Student: The target is an excisionase-family DNA binding domain-containing protein from Actinomycetes: MTQMAQPARVLYAVTEAMAMLNLSRSQIYELIRSDRLLTVTVGRRRLVPAESITAYVARLVAEAGHGHAA

The starting nanobody, numbered sequentially, is: DVQLVESGGGSVQAGGSLRLSCAASGRTSRIWVMAWFRQAPGKEREFVVAIIRSVGLTSYADSVKGRFTISVDNAKDTVYLQMNSLKPEDTAVYYCAAFELGSGSPKLYYYWGLGTQVTVSS

Tutor: None of these binders has been made or assayed, so every structure and binding effect is a prediction.

Student: What comes of the binder edits T58A, E100I, L101R and S103P? In CDR3, L101 packs against the target's N22, while E100 and S103 have no steady contact. T58, in CDR2, grazes the target's T54.

Tutor: This variant is a better predicted binder and becomes the baseline. The pose shifts, and R101 lies against the target's N22 and L23 while hydrogen-bonding to the L21 backbone. Arginine's reach and polar tip plausibly suit that spot, though the edits aren't separated.

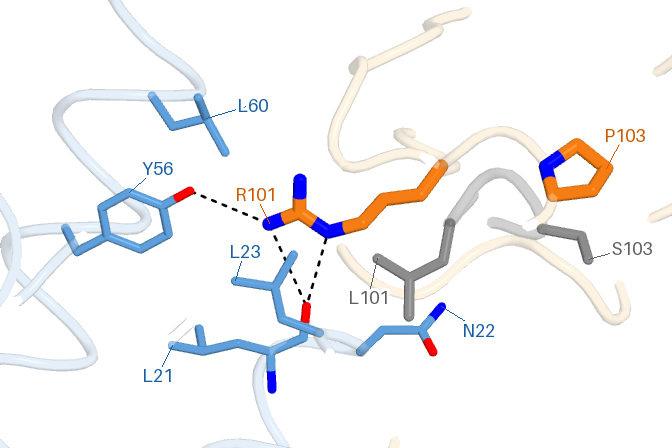
L101R and S103P beside target L21, N22 and L23, with old side chains gray, new ones orange and target residues blue. Each close-up shows one of several predicted models, with close polar atoms joined by dashes; the discussion ignores those that don't recur across predictions.

Student: And A58S, where the binder's alanine only brushes target T54?

Tutor: Predicted affinity is about the same, so the baseline stays. Serine is just as peripheral, its hydroxyl apparently adding little.

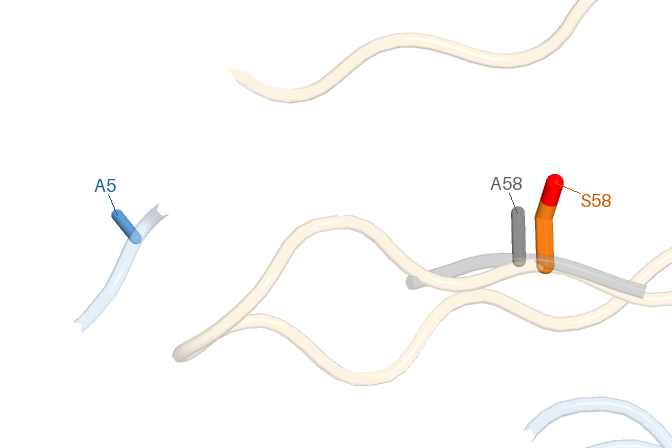
A58S near target A5.

Student: What about V33M, F99M and R101F? V33 in CDR1 and F99 in CDR3 rest on the target helix at V57 and V61, and R101 bonds to the target's L21 backbone.

Tutor: That is a far poorer predicted binder, with no reliable pose. Phenylalanine cannot make arginine's hydrogen bond, and the methionines may fit the helix badly, but any of these could be responsible.

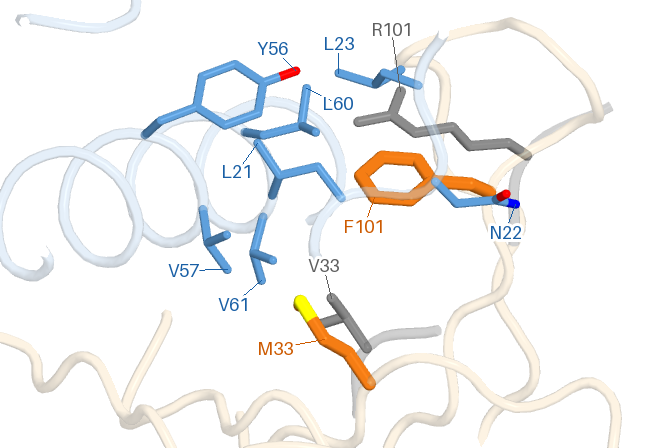
R101F and V33M with target L21, N22, V57 and V61.

Student: Y110 in CDR3 lies against the target's A64, H68 and A69. How does Y110P do?

Tutor: It leaves predicted affinity essentially unchanged and isn't kept. Proline hardly reaches A64, but binder F99 and L108 now pack there, perhaps compensating for the missing ring.

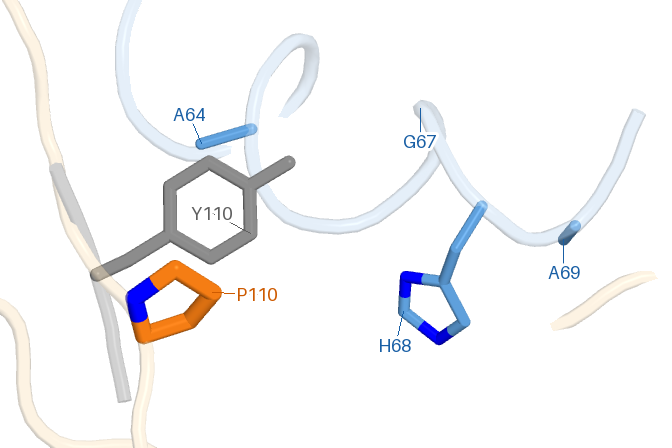
Y110P with target A64, H68 and A69.

Student: Take W32Y, R53Y, V55Y and S105E. W32 in CDR1 covers target L21, V57 and L60, V55 in CDR2 meets M20, S105 skims Q27, and R53 has no stable partner.

Tutor: Predicted affinity is lower. Binder Y32 retains only L21, while Y55 touches target A19 and M20, and the other new residues make no lasting contact. Tyrosine may be too small to span the hydrophobic patch that tryptophan covers.

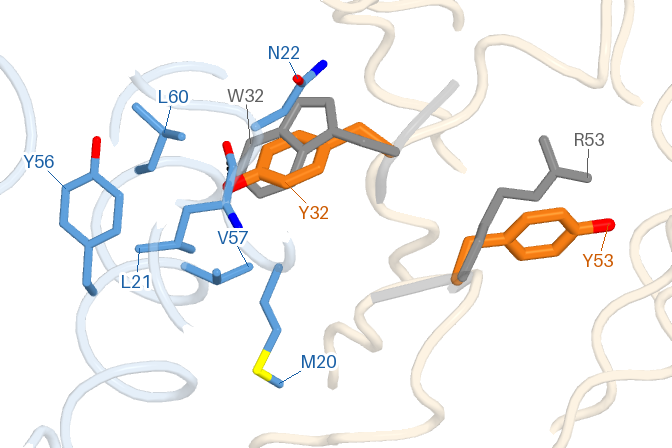
W32Y and R53Y with target M20, L21, V57 and L60.

Student: What does R30S do? That CDR1 arginine has no steady hold on the target.

Tutor: There is no appreciable change in predicted affinity, and the baseline stands. Serine stays clear of the target too.

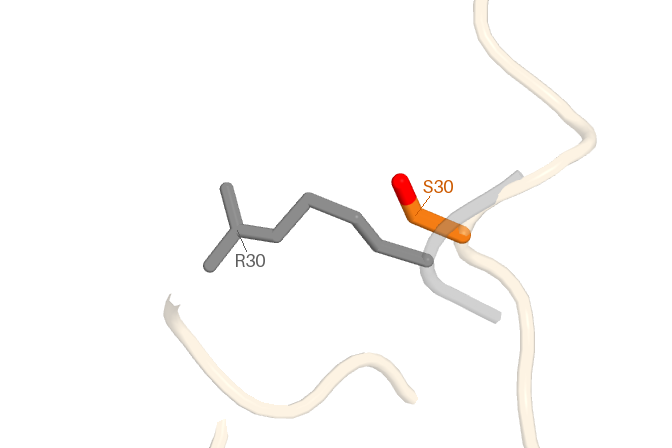
R30S, with no target residue close enough to draw.

Student: How about I52W, V55Y, S105T and L108W? I52 in CDR2 packs against target V57, V55 against M20 and L108 in CDR3 against L60, while S105 grazes Q27.

Tutor: Predicted affinity is much lower, and the variant cannot be placed with confidence. Putting large rings at these packing positions could overcrowd the interface.

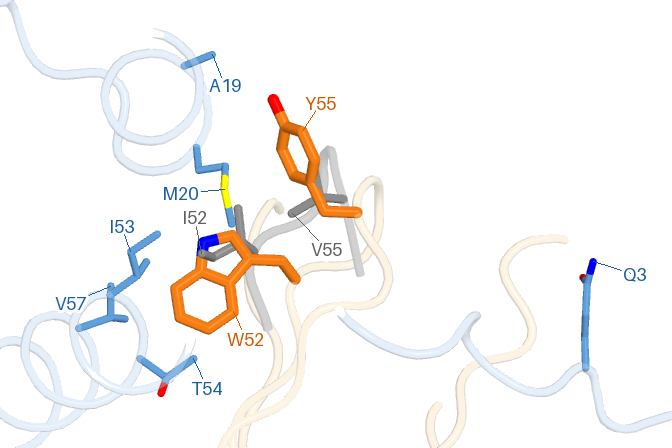
I52W and V55Y with target M20, I53, T54 and V57.

Student: And V33Y, I52L and G56H? V33 and I52 share the target's V57, and G56 in CDR2 brushes its A5 and Q6.

Tutor: The result is a much poorer predicted binder with no trustworthy pose. Both of those partners of V57 change shape, possibly spoiling a close fit, though the histidine may contribute.

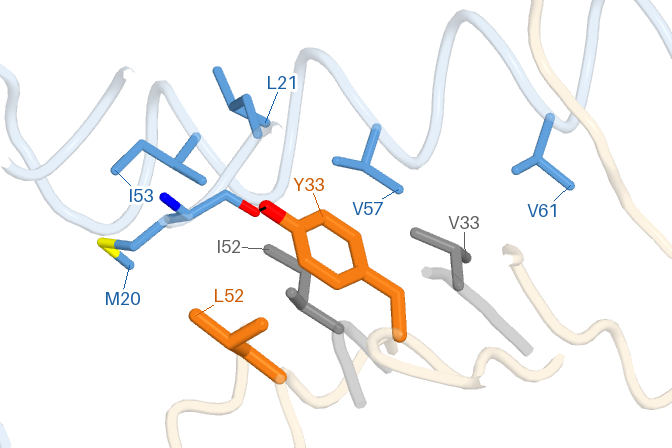
V33Y and I52L with target M20, V57 and V61.

Student: What happens with Y110K, replacing the tyrosine against target A64, H68 and A69?

Tutor: Predicted affinity is higher, making this the baseline. K110 hydrogen-bonds to the target's A64 backbone. Carbonyls near a helix end often lack partners, so lysine's amine may offer something the tyrosine and proline do not.

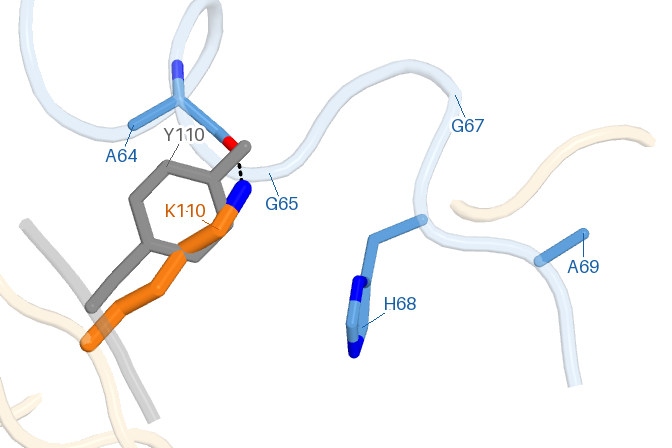
Y110K with target A64, G65 and H68.

Student: Does G56S matter, given the glycine's faint contact with target A5 and Q6?

Tutor: Predicted affinity holds about level, and the edit isn't kept. Serine has no steady contact, and a backbone bond between binder V72 and target Q3 disappears, suggesting that bond matters little.

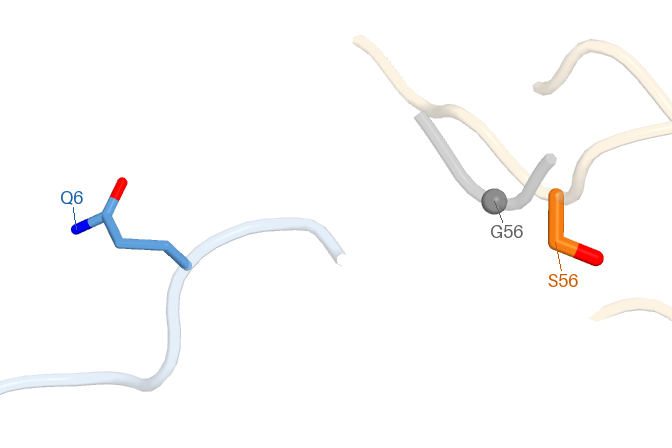
G56S near target Q6.

Student: Consider V33L, P103A, S105P and L108K. V33 sits on target V57 and L108 on L60; S105 skims N22, and P103 has no stable contact.

Tutor: This is a poorer predicted binder. L33 still meets V57, but K108 lets go of L60, binder W32 loses V57, and R101 loses its bond to L21. Leucine may displace its neighbors, and lysine is an unlikely match for a greasy surface.

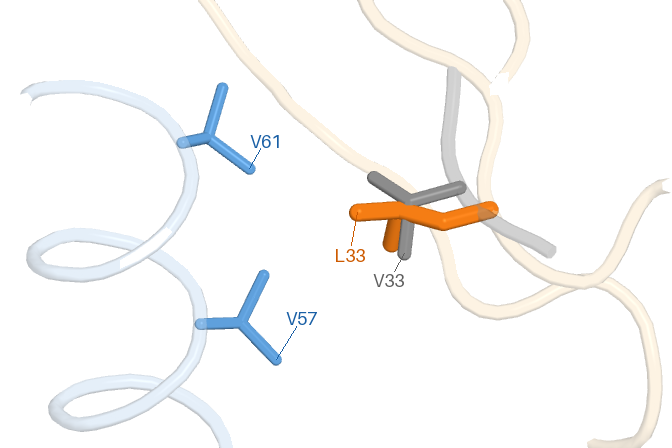
V33L with target V57 and V61.

Student: What of G56I, R101A and P106L? G56 grazes target A5 and Q6, P106 grazes Q27, and R101 engages L21, N22 and L23.

Tutor: Predicted affinity comes out lower. Binder I56 gains packing on target Q3 and A5 and a backbone bond to Q6, and L106 reaches L23, but A101 scarcely touches N22. The added contacts probably cannot replace the arginine's.

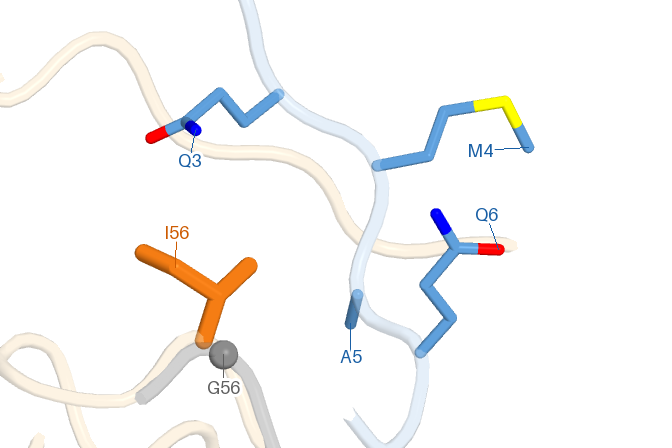
G56I with target Q3, A5 and Q6.

Student: And P103G, G104R and K110Y? K110 bonds to the target's A64 backbone, G104 brushes Q27, and P103 has no lasting partner.

Tutor: They give a poorer predicted binder. G103 and R104 make no steady contact. Y110 packs against target A64 and H68 and bonds to H68, but the A64 backbone bond is gone. That fits the earlier preference for lysine, although the other edits may also cost something.

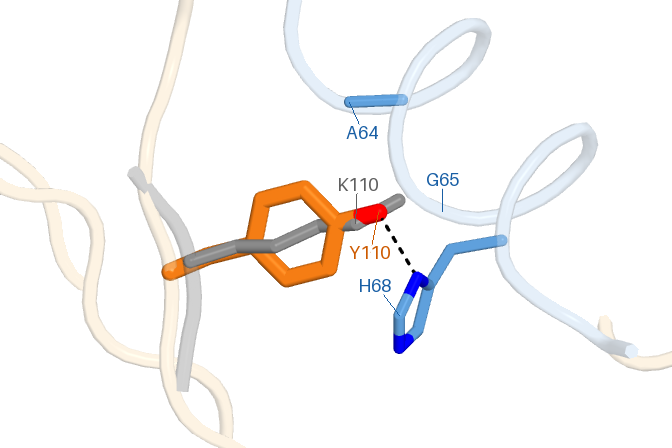
K110Y with target A64, G65 and H68.

Student: How do A50V, G56D, L57E and S105V fare? Binder L57 in CDR2 nestles among target P7, Y12, M20, A50 and T54. Binder A50 lightly touches V57 and V61, G56 skims A5 and Q6, and S105 skims N22.

Tutor: Predicted affinity is lower. Binder V50 and V105 add packing, but D56 has no stable partner, E57 keeps only T54, and W32 and V33 lose helix contacts. A charge probably suits leucine's largely hydrophobic site badly.

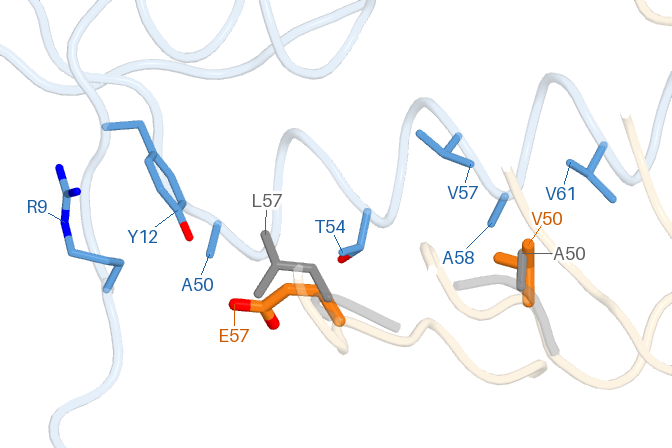
L57E and A50V with target Y12, T54, V57 and V61.

Student: What about R30S, S59Q and P106G? S59 in CDR2 rests against target T54, P106 grazes Q27, and R30 has no steady contact.

Tutor: The variant is a better predicted binder and takes over as the baseline. Q59 hydrogen-bonds to target T54 and extends to A58. G106 still only grazes Q27, but binder R101 gains a bond to target Y56, and the G104 backbone gains one to Q27. Glutamine's length and a more flexible CDR3 may both help; R30S alone was neutral earlier.

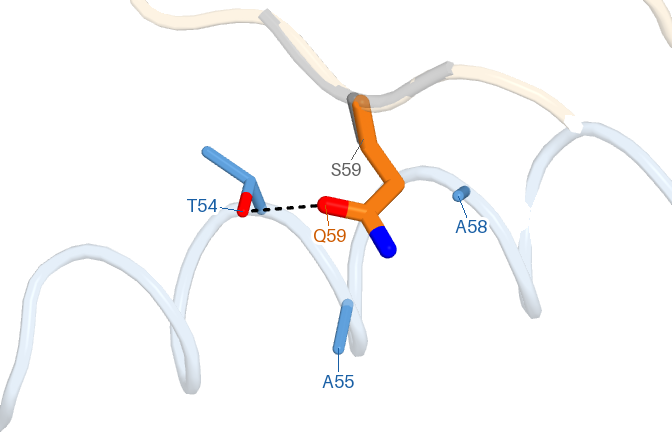
S59Q with target T54, A55 and A58.

Student: Then L57P, F99N, G104Q and S105N? L57 contacts target Y12, M20 and T54, and F99 contacts V61. G104's backbone bonds to N22 and Q27, and S105 brushes Q27.

Tutor: Predicted affinity is far lower, and no dependable pose emerges. Losing the leucine and phenylalanine likely strips away hydrophobic packing, and the loop may need glycine's flexibility.

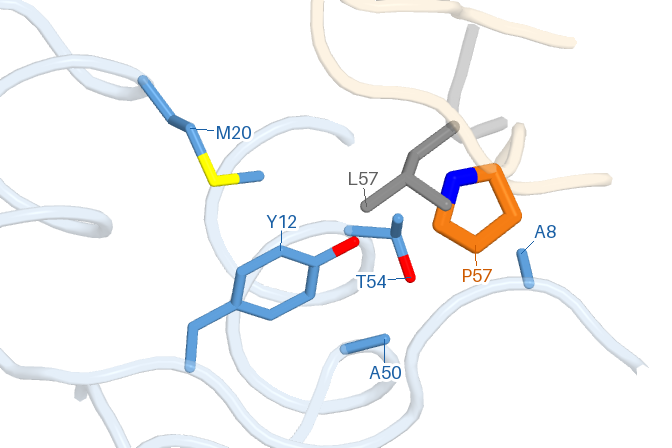
L57P laid onto the baseline's pose, with target Y12, M20 and T54.

Student: And V33L by itself, at the valine against target V57?

Tutor: It is a much poorer predicted binder. L33 still touches V57, but binder W32 loses both V57 and its bond to the M20 backbone, and F37 loses A62. Despite new contacts elsewhere, the extra bulk seems to upset the fit, consistent with the methionine and tyrosine variants.

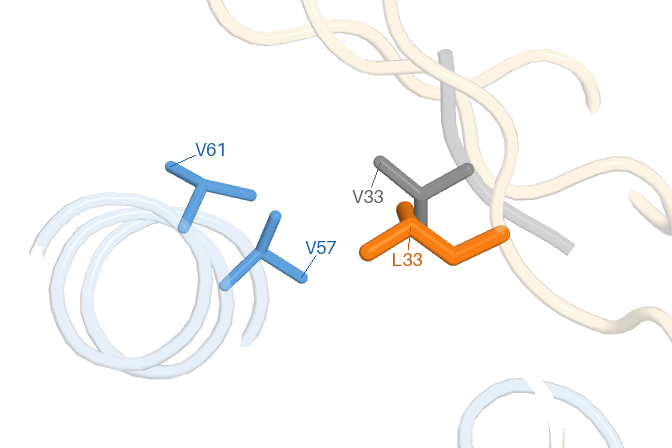
V33L on its own, with target V57 and V61.

Student: Which design is best overall?

Tutor: The baseline carrying R30S, T58A, S59Q, E100I, L101R, S103P, P106G and Y110K. It has a confidently modelled interface and is a far better predicted binder than the start: DVQLVESGGGSVQAGGSLRLSCAASGRTSSIWVMAWFRQAPGKEREFVVAIIRSVGLAQYADSVKGRFTISVDNAKDTVYLQMNSLKPEDTAVYYCAAFIRGPGSGKLYKYWGLGTQVTVSS

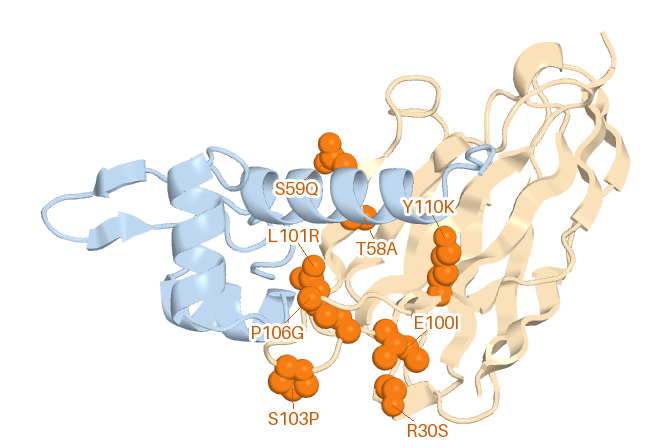
The whole final complex, with the target pale blue, the binder pale orange and side chains that differ from the start as orange spheres.

Student: So what does this target want from a binder?

Tutor: The predictions favor closely fitted hydrophobic side chains on the target's V57, L60 and V61 and nearby M20 and L21. The binder supplies a broad tryptophan at 32, a compact valine at 33, and I52, V55, L57, F99 and L108. Its framework residues F37, F47 and W112, never edited here, cover the helix from A58 to G65.

Around that core, they favor long hydrogen-bond donors: R101 for the target's L21 backbone and Y56, Q59 for T54, and K110 for the A64 backbone. Binder G104 adds backbone bonds to N22 and Q27, while positions 30, 56 and 58 tolerate serine.

They argue most clearly against enlarging binder V33. With less certainty, since those edits came in groups, they disfavor shrinking W32 or F99, bulky rings at 52 and 55, charges at 57 and 108, and giving up R101.